# Nanobody mutations against a Dietzia DUF1330 protein

The target is a DUF1330 domain-containing protein from Dietzia.

Target sequence: MTVRLCVLLWPYPGREGALLRYENRVLPLIAEHGGTVCSRDQVLRESDADPSEVQRIDFPDARALDAFMSDPRRIRLEHEREASIARTDVLRLA

Starting nanobody, numbered sequentially: QVQLQESGGGLVQAGGSLRLSCTTSGRTLSNSAMSWFRQAPGEEREFVGAISPNGKYKDYADSVKGRFTISRDNAKNTFYLQMNSLKTEDTAVYYCAAFIVNRDVYGGLYKYWGQGTQVTVSS

Computed backbone of the complex, before any changes:
């Protein structure tokens, strides 16, 4: 069953560039797991309550998503993620 | 609960080899990614290498690539770091870590750390 995601990302203050660099490094891995980055949009933020980035991502199934989440190349970058991304919300879409 | 225990650390001369082991108690970790990190005094913890749950993917820090090999034996619930051609700059406390996909919180990972084992490389 296809997994369709809307991912919302909030950087720590002053870490907007770091969030962008982290996502630039991890998003290419999605294709290696059969997934697709359908869109990636920078948000015109009105306040820190808004995310800075919204992503639409599809995976062919939950196994592909799990494989991406546990990819050693993504794990290598986990410290960079922790230093740049304050909050992640993920919506599963019908 | 997941408890990780490293072993195999010690004193070794430069150019030598050591094999670190990481064993778990409690749950089988066949569906978790496993990683090794290290930390020298006064420094930040540094990624060494990681292996995917099924062993299909491995990654290593540039500083250890070609010298260190991470592997796993899921039947024994044990993970290894083979360290060859050791250098004095490899001196550190080495930590085993498990990364488990959280199926109850979409997209989440649980992280579990061992207590560390000292590796000292003398010239």
């Amino acid at each position: 069953m296809t997994v369709r995601l809307c991912v919302l990302l909030w950087p720590y203050p002053g870490r907007e560039g770091a969030l962008l660099r982290y996502e630039n490094r991890v998003l290419p891995l999605i294709a290696e797991h059969g997934g697709t980055v359908c869109s990636r949009d920078q948000v015109l933020r009105e306040s820190d309550a808004d995310p800075s980035e919204v992503q639409r991502i599809d995976f062919p199934d939950a196994r592909a998503l799990d494989a991406f989440m546990s990819d050693p190349r993504r794990i290598r970058l986990e410290h960079e993620r922790e230093a740049s991304i304050a909050r992640t919300d993920v919506l599963r879409l019908a | 609960q997941v408890q990780l225990q490293e072993s195999g650390g010690g004193l070794v001369q430069a150019g030598g080899s050591l094999r670190l082991s990481c064993t778990t108690s409690g749950r089988t970790l066949s569906n978790s990614a496993m990683s090794w990190f290290r930390q020298a005094p006064g420094e930040e913890r540094e990624f060494v290498g990681a292996i995917s749950p099924n062993g299909k993917y491995k990654d290593y820090a540039d500083s250890v690539k070609g010298r260190f090999t991470i592997s796993r034996d899921n039947a024994k619930n044990t993970f290894y770091l083979q360290m060859n051609s050791l250098k004095t700059e490899d001196t550190a406390v080495y930590y085993c870590a498990a990364f488990i996909v959280n199926r109850d919180v979409y997209g989440g990972l649980y992280k579990y750390w061992g207590q560390g084992t000292q590796v000292t490389v003398s010239s």

Every structure and outcome here is predicted by computer, and none is measured.

## CDR2 and the CDR3 flanks

Problem 1. Nanobody CDR2 residue Ser52 rests on target Pro72, which Lys58 only grazes. What do p.Ser52Val and p.Lys58Met do?

Solution. The variant is a poorer predicted binder, so the starting design remains the parent, the best so far. Val52 keeps the proline contact, Met58 has no lasting partner, and nanobody Pro53 leaves target Ser70. The loop may have shifted.

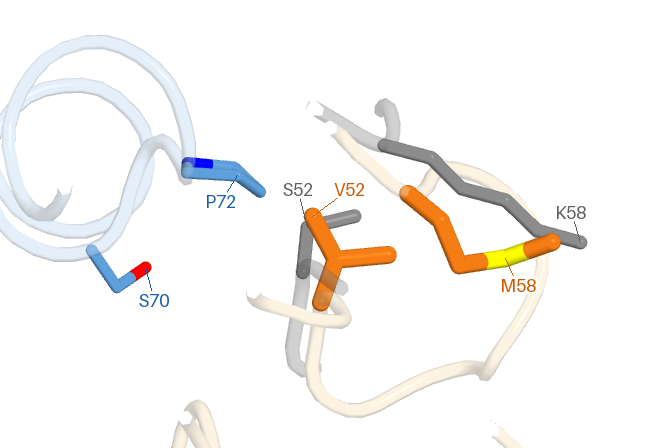
Mutations p.Ser52Val and p.Lys58Met, with old side chains gray, new ones orange, and target Ser70 and Pro72 blue. Dashes in these pictures mark polar contacts in a single prediction; a bond that most other predictions lack is treated as absent in the text.

Problem 2. CDR3 Val101 lies against target Asp66 and Met69. How does p.Val101Pro fare?

Solution. It is about level by the score and is not kept. Pro101 only brushes target Asp66, Met69 and Ser70, suggesting that valine's packing is dispensable.

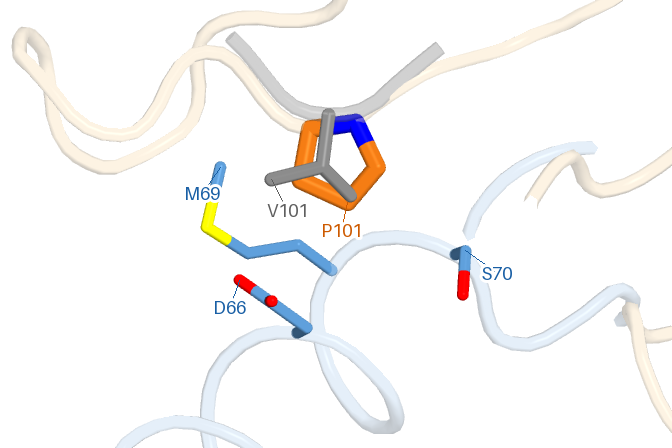
Mutation p.Val101Pro beside target Asp66, Met69 and Ser70.

Problem 3. In CDR3, Val101 meets target Asp66 and Met69, while Lys111 forms salt bridges with target Glu78 and Glu82. What follows p.Val101Lys with p.Lys111Asn?

Solution. The pair is far inferior by the score. The nanobody cannot be placed reliably. Losing the bridges is a plausible cause, though this round cannot separate the mutations.

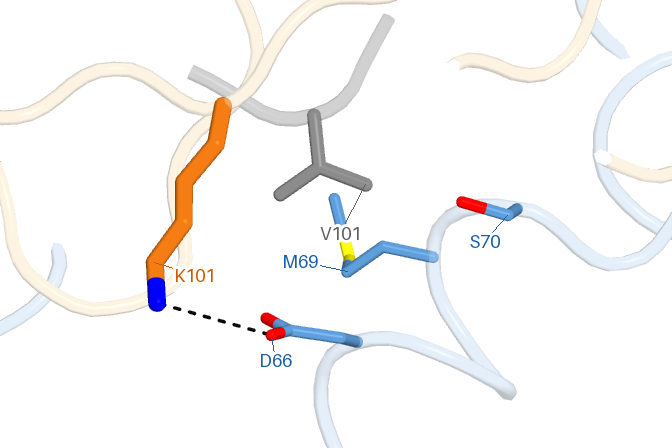
Mutation p.Val101Lys beside target Asp66, Met69 and Ser70.

## The middle of CDR3

Problem 4. Nanobody Gly108 has no regular partner, and Leu109 skims target Met69 and Arg74. What about p.Gly108Glu with p.Leu109Tyr?

Solution. This is a better predicted binder and becomes the parent. Tyr109 packs against target Met69, Ile75 and Glu78, and hydrogen-bonds to Arg74 and the Met69 backbone. Glu108 hardly reaches target Met69, so tyrosine's ring and hydroxyl may explain more, but neither mutation is tested alone.

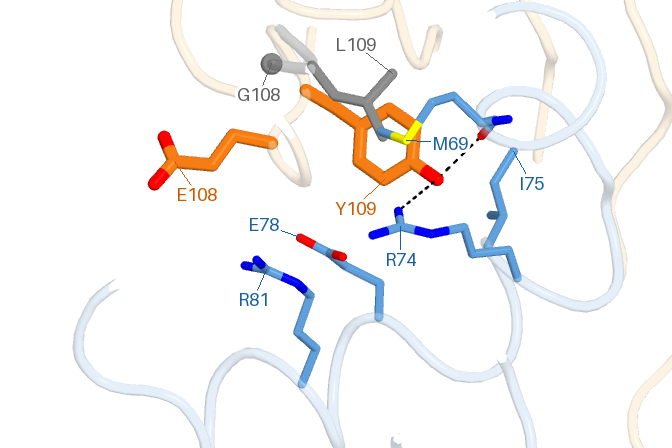
Mutations p.Gly108Glu and p.Leu109Tyr with target Met69, Arg74, Ile75 and Glu78.

Problem 5. Nanobody Gly107 hydrogen-bonds through its backbone to target Arg81, and Glu108 grazes target Met69. How do p.Gly107Gln and p.Glu108Arg compare?

Solution. They give a much poorer predicted binder. The hydrogen bond disappears, Gln107 merely brushes target Met69, and Arg108 finds no stable partner. The loop may need glycine's flexibility, or target arginines may repel the added positive charge.

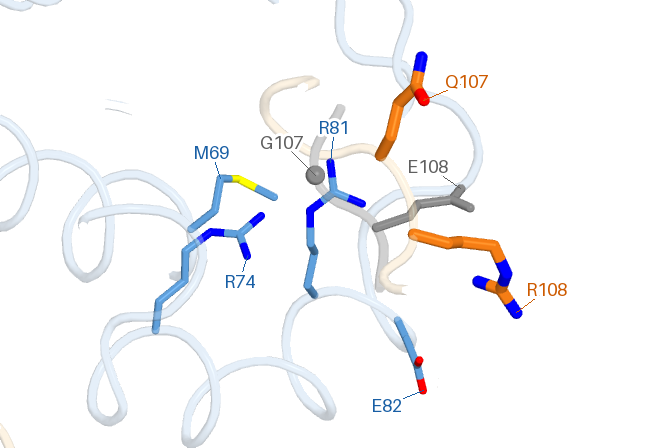
Mutations p.Gly107Gln and p.Glu108Arg with target Met69, Arg74 and Arg81.

Problem 6. Nanobody Tyr106 sits on target Leu5, Leu65 and Val90. What happens when p.Tyr106Phe removes its hydroxyl?

Solution. By the score, the result is far inferior. Phe106 touches target Val3, Leu5, Leu65 and Arg92. Nanobody Val101 leaves target Met69 and nanobody Tyr109 loses its hydrogen bonds, suggesting a costly shift in pose.

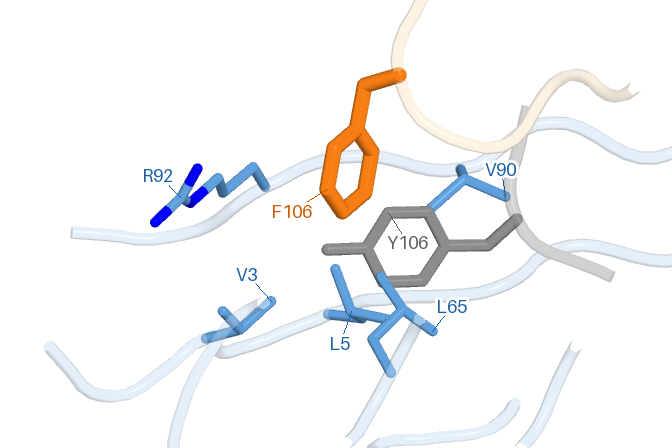
Mutation p.Tyr106Phe near target Val3, Leu5, Leu65 and Arg92, with the parent overlaid on the new pose.

## Contacts along the target's helices

Problem 7. CDR1 Ala33 touches target Ser70, and CDR2 Ala50 touches target Pro72. What comes of p.Ala33Leu with p.Ala50Val?

Solution. The design is a poorer predicted binder. Both new side chains reach target Pro72 and Ile75, but nanobody Ser52, Pro53 and Asp59 lose packing. The combined bulk may displace these neighbours.

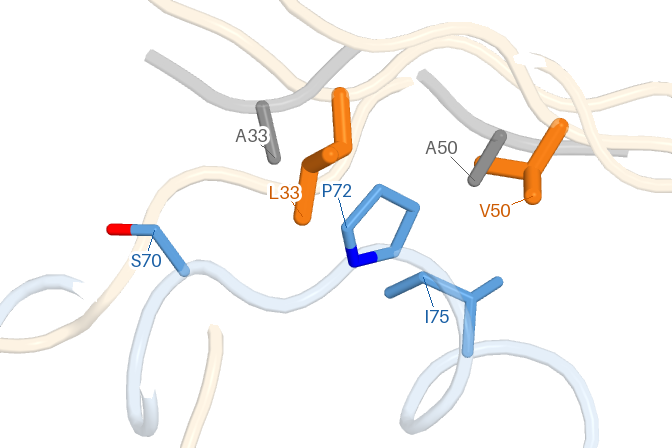
Mutations p.Ala33Leu and p.Ala50Val with target Ser70, Pro72 and Ile75.

Problem 8. Nanobody Tyr106 contacts target Leu5, Leu65 and Val90, while Tyr109 engages target Met69, Arg74, Ile75 and Glu78. How do p.Tyr106Glu and p.Tyr109Gln fare?

Solution. They are inferior by the score. Glu106 touches target Leu65 and forms a salt bridge with target Arg92. Gln109 preserves the hydrogen bonds but loses target Ile75 and Glu78. Polar contacts apparently cannot replace the rings' packing.

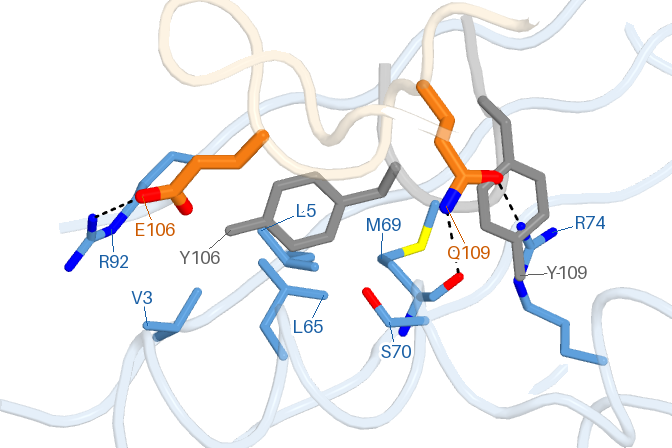
Mutations p.Tyr106Glu and p.Tyr109Gln near target Leu65, Met69, Arg74 and Arg92, with the parent overlaid on the new pose.

Problem 9. CDR3 Phe99 leans on target Ile75. What does p.Phe99Leu do?

Solution. A poorer predicted binder results. Leu99 keeps that contact, but nanobody Tyr109 loses its hydrogen bonds and Val101 leaves target Met69. The ring may brace CDR3.

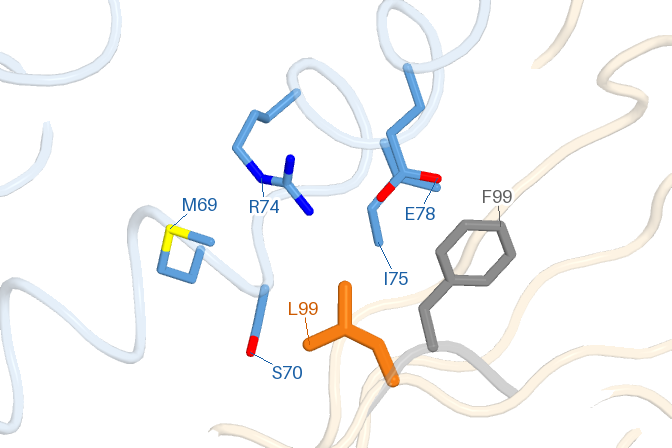
Mutation p.Phe99Leu with target Met69, Arg74 and Ile75.

## CDR3 and CDR2 across the strands and helices

Problem 10. Nanobody Val101 touches target Met69, and Tyr106 rests on target Leu5, Leu65 and Val90. What if p.Val101Pro and p.Tyr106Phe come together?

Solution. The combination is superior by the score and replaces the round 4 parent. Pro101 keeps the methionine contact. Phe106 settles between target strand residues Leu5, Val7, Ile57, Phe59 and Val90 and helix residues Leu65, Phe68 and Met69. Nanobody Val105 gains target Thr88, and the Gly107 backbone bonds to target Arg74. Neither mutation helps alone, so rigid proline probably shapes the loop to deliver phenylalanine into this hydrophobic pocket.

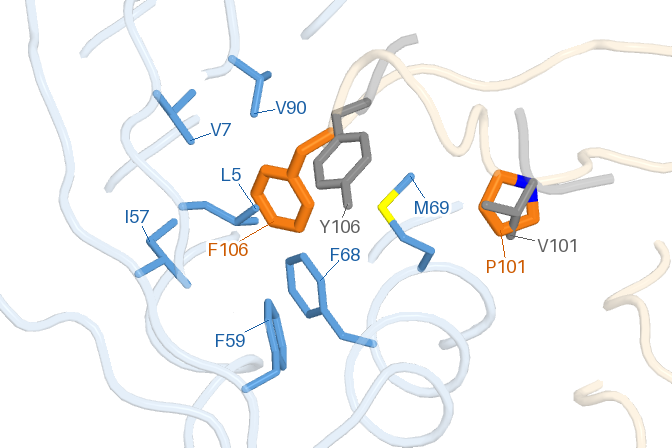
Mutations p.Val101Pro and p.Tyr106Phe with target Leu5, Val7, Ile57, Phe59, Phe68 and Met69.

Problem 11. Nanobody Ala50 meets target Pro72 and Ile75, and the Gly107 backbone bonds to target Arg74 and Arg81. What follows p.Ala50Asp with p.Gly107Glu?

Solution. This is a far poorer predicted binder, with no trustworthy placement. Burying a charge or crowding the loop could be responsible.

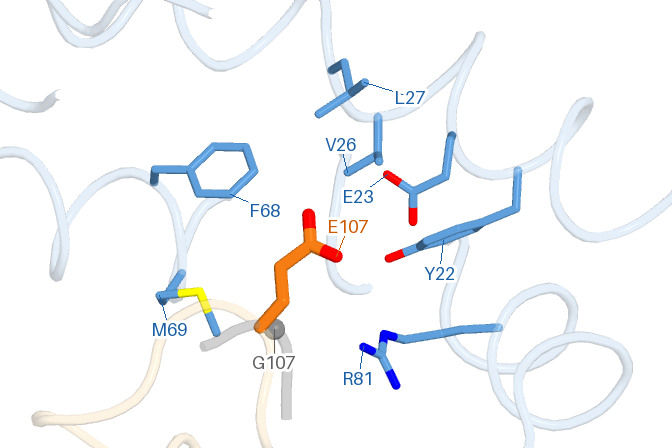
Mutation p.Gly107Glu with target Tyr22, Phe68, Met69 and Arg81.

Problem 12. CDR2 Pro53 touches target Ser70, and CDR3 Phe106 fills the pocket. What about p.Pro53His with p.Phe106Gln?

Solution. The variant is greatly inferior by the score. His53 makes no lasting contact, and Gln106 retains only target Val90. A polar amide probably suits the pocket badly, though either mutation may contribute.

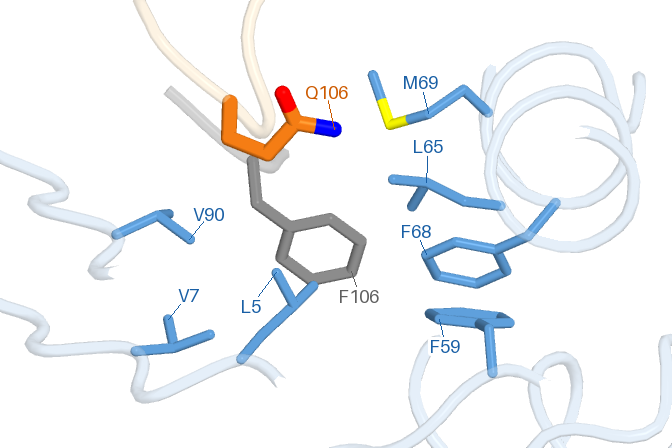
Mutation p.Phe106Gln with target Leu5, Phe59, Phe68 and Val90.

Problem 13. CDR2 Ile51 skims target Pro72. How does p.Ile51Val compare?

Solution. It is a comparable predicted binder, and the parent stays. Val51 makes the same glancing contact, so the missing carbon seems unimportant.

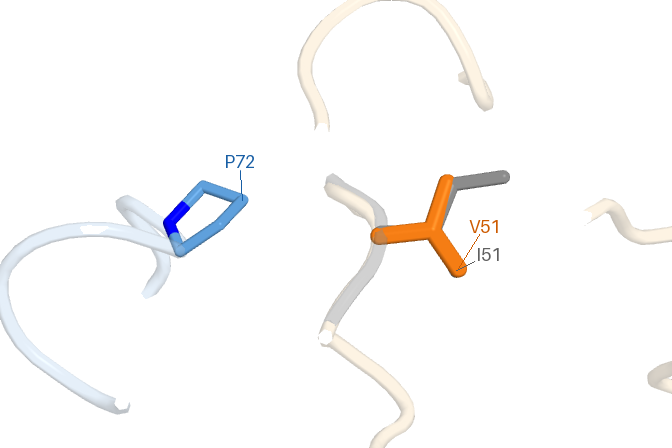
Mutation p.Ile51Val beside target Pro72.

Problem 14. Nanobody Lys111 pairs with target Glu78 and Glu82. What does p.Lys111Asn do alone?

Solution. It yields a much poorer predicted binder. As in round 3, no dependable pose emerges, probably because short, neutral asparagine cannot replace the salt bridges.

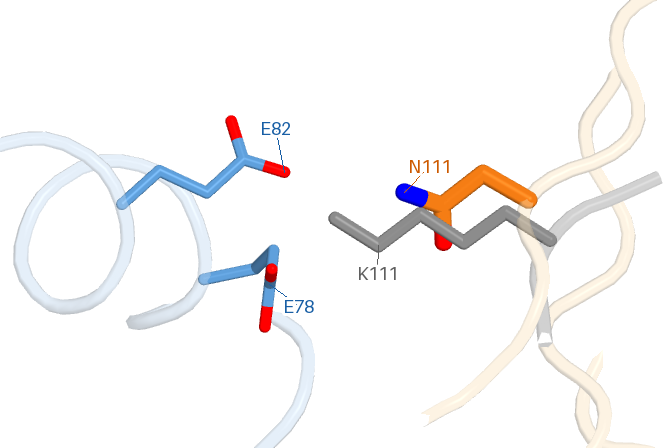
Mutation p.Lys111Asn with target Glu78 and Glu82.

Problem 15. Nanobody Phe106 reaches target Phe59 and Phe68 within the pocket. How does p.Phe106Met fare?

Solution. Methionine is inferior by the score. It touches target Leu5, Leu65, Val90 and Arg92 but misses both aromatic residues, suggesting that shape matters alongside hydrophobicity.

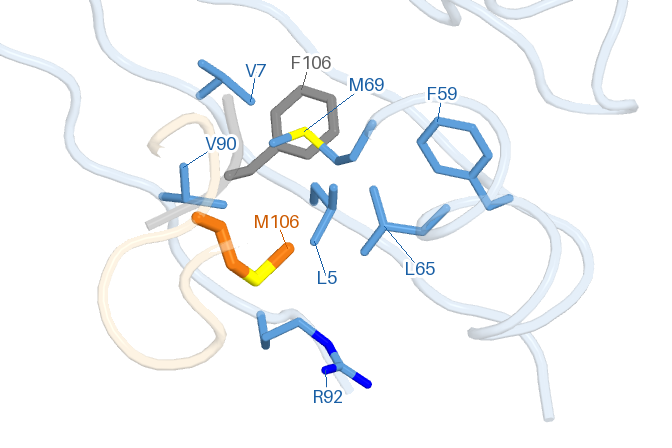
Mutation p.Phe106Met with target Leu5, Leu65, Val90 and Arg92.

Problem 16. Nanobody Phe106 occupies the pocket, while Glu108 grazes target Met69, Arg81 and Thr88. What comes of p.Phe106Ala with p.Glu108Tyr?

Solution. The design is a poorer predicted binder. Ala106 keeps only target Val90, and nanobody Gly107 loses its hydrogen bonds. Tyr108 lies against target Thr88 and bonds to its backbone, apparently too little to offset an emptied pocket.

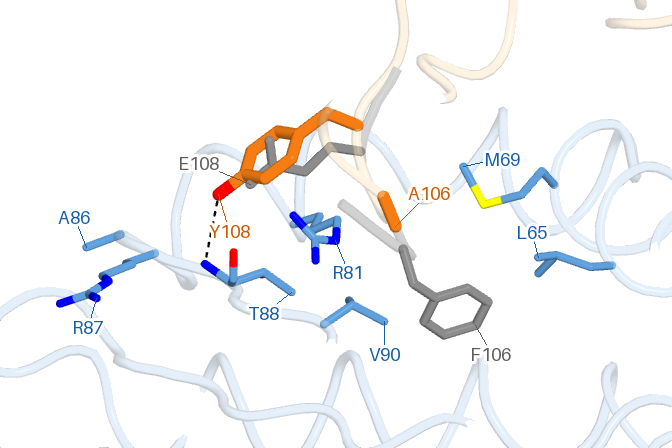
Mutations p.Phe106Ala and p.Glu108Tyr with target Met69, Arg81, Thr88 and Val90.

## CDR1

Problem 17. Nanobody Ala33 rests on target Ser70. What does p.Ala33Ile do?

Solution. It makes a better predicted binder and is kept. Ile33 spans target Ser70, Pro72 and Ile75, plausibly filling spare room. Nanobody Phe37 and Tyr109 gain target Ile75, and Glu108 forms a salt bridge with target Arg81. These gains seem to outweigh losses that include nanobody Asp62's bridge to target Arg76.

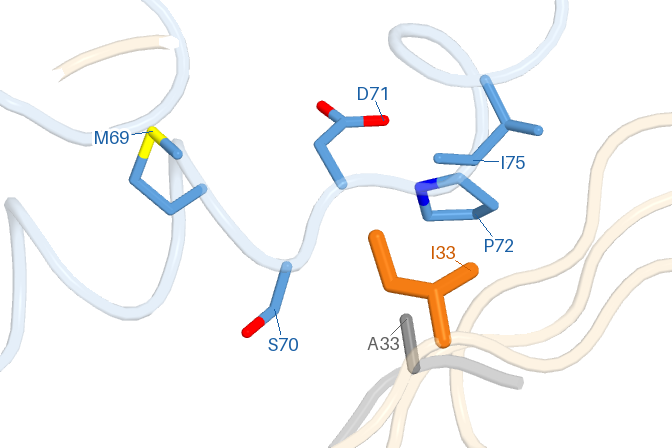
Mutation p.Ala33Ile with target Ser70, Pro72 and Ile75.

## The whole interface

The best design carries p.Ala33Ile, p.Val101Pro, p.Tyr106Phe, p.Gly108Glu and p.Leu109Tyr. It is a far better predicted binder than the starting nanobody, with a confidently modelled interface.

Final sequence: QVQLQESGGGLVQAGGSLRLSCTTSGRTLSNSIMSWFRQAPGEEREFVGAISPNGKYKDYADSVKGRFTISRDNAKNTFYLQMNSLKTEDTAVYYCAAFIPNRDVFGEYYKYWGQGTQVTVSS

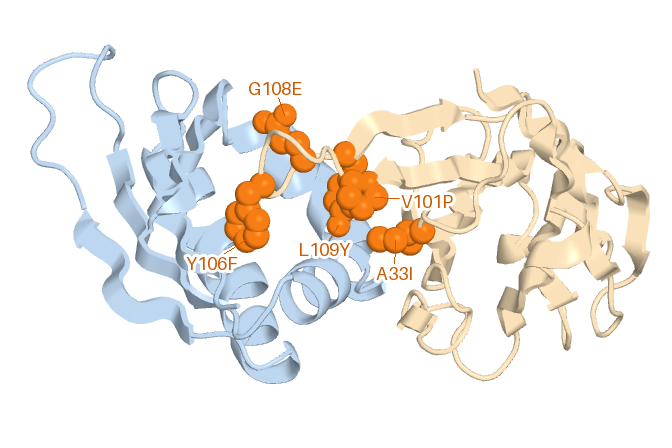
The final complex, with the target pale blue, the nanobody pale orange and mutated side chains as orange spheres.

The predictions favor phenylalanine at nanobody position 106 in the target's hydrophobic pocket, provided proline occupies 101. Nearby in CDR3, they favor Gly107 for backbone hydrogen bonds, Glu108 together with Tyr109 for charge pairing, packing and hydrogen bonding, and positive Lys111 facing target Glu78 and Glu82. Around target Ile75, they prefer the nanobody's branched Ile33 and aromatic Phe99.

They disfavor smaller or polar replacements for nanobody Phe106 and loss of the charge at 111. Replacing Gly107, putting a charge at 50, and enlarging 33 and 50 together also look unfavorable, though that evidence comes only from paired mutations.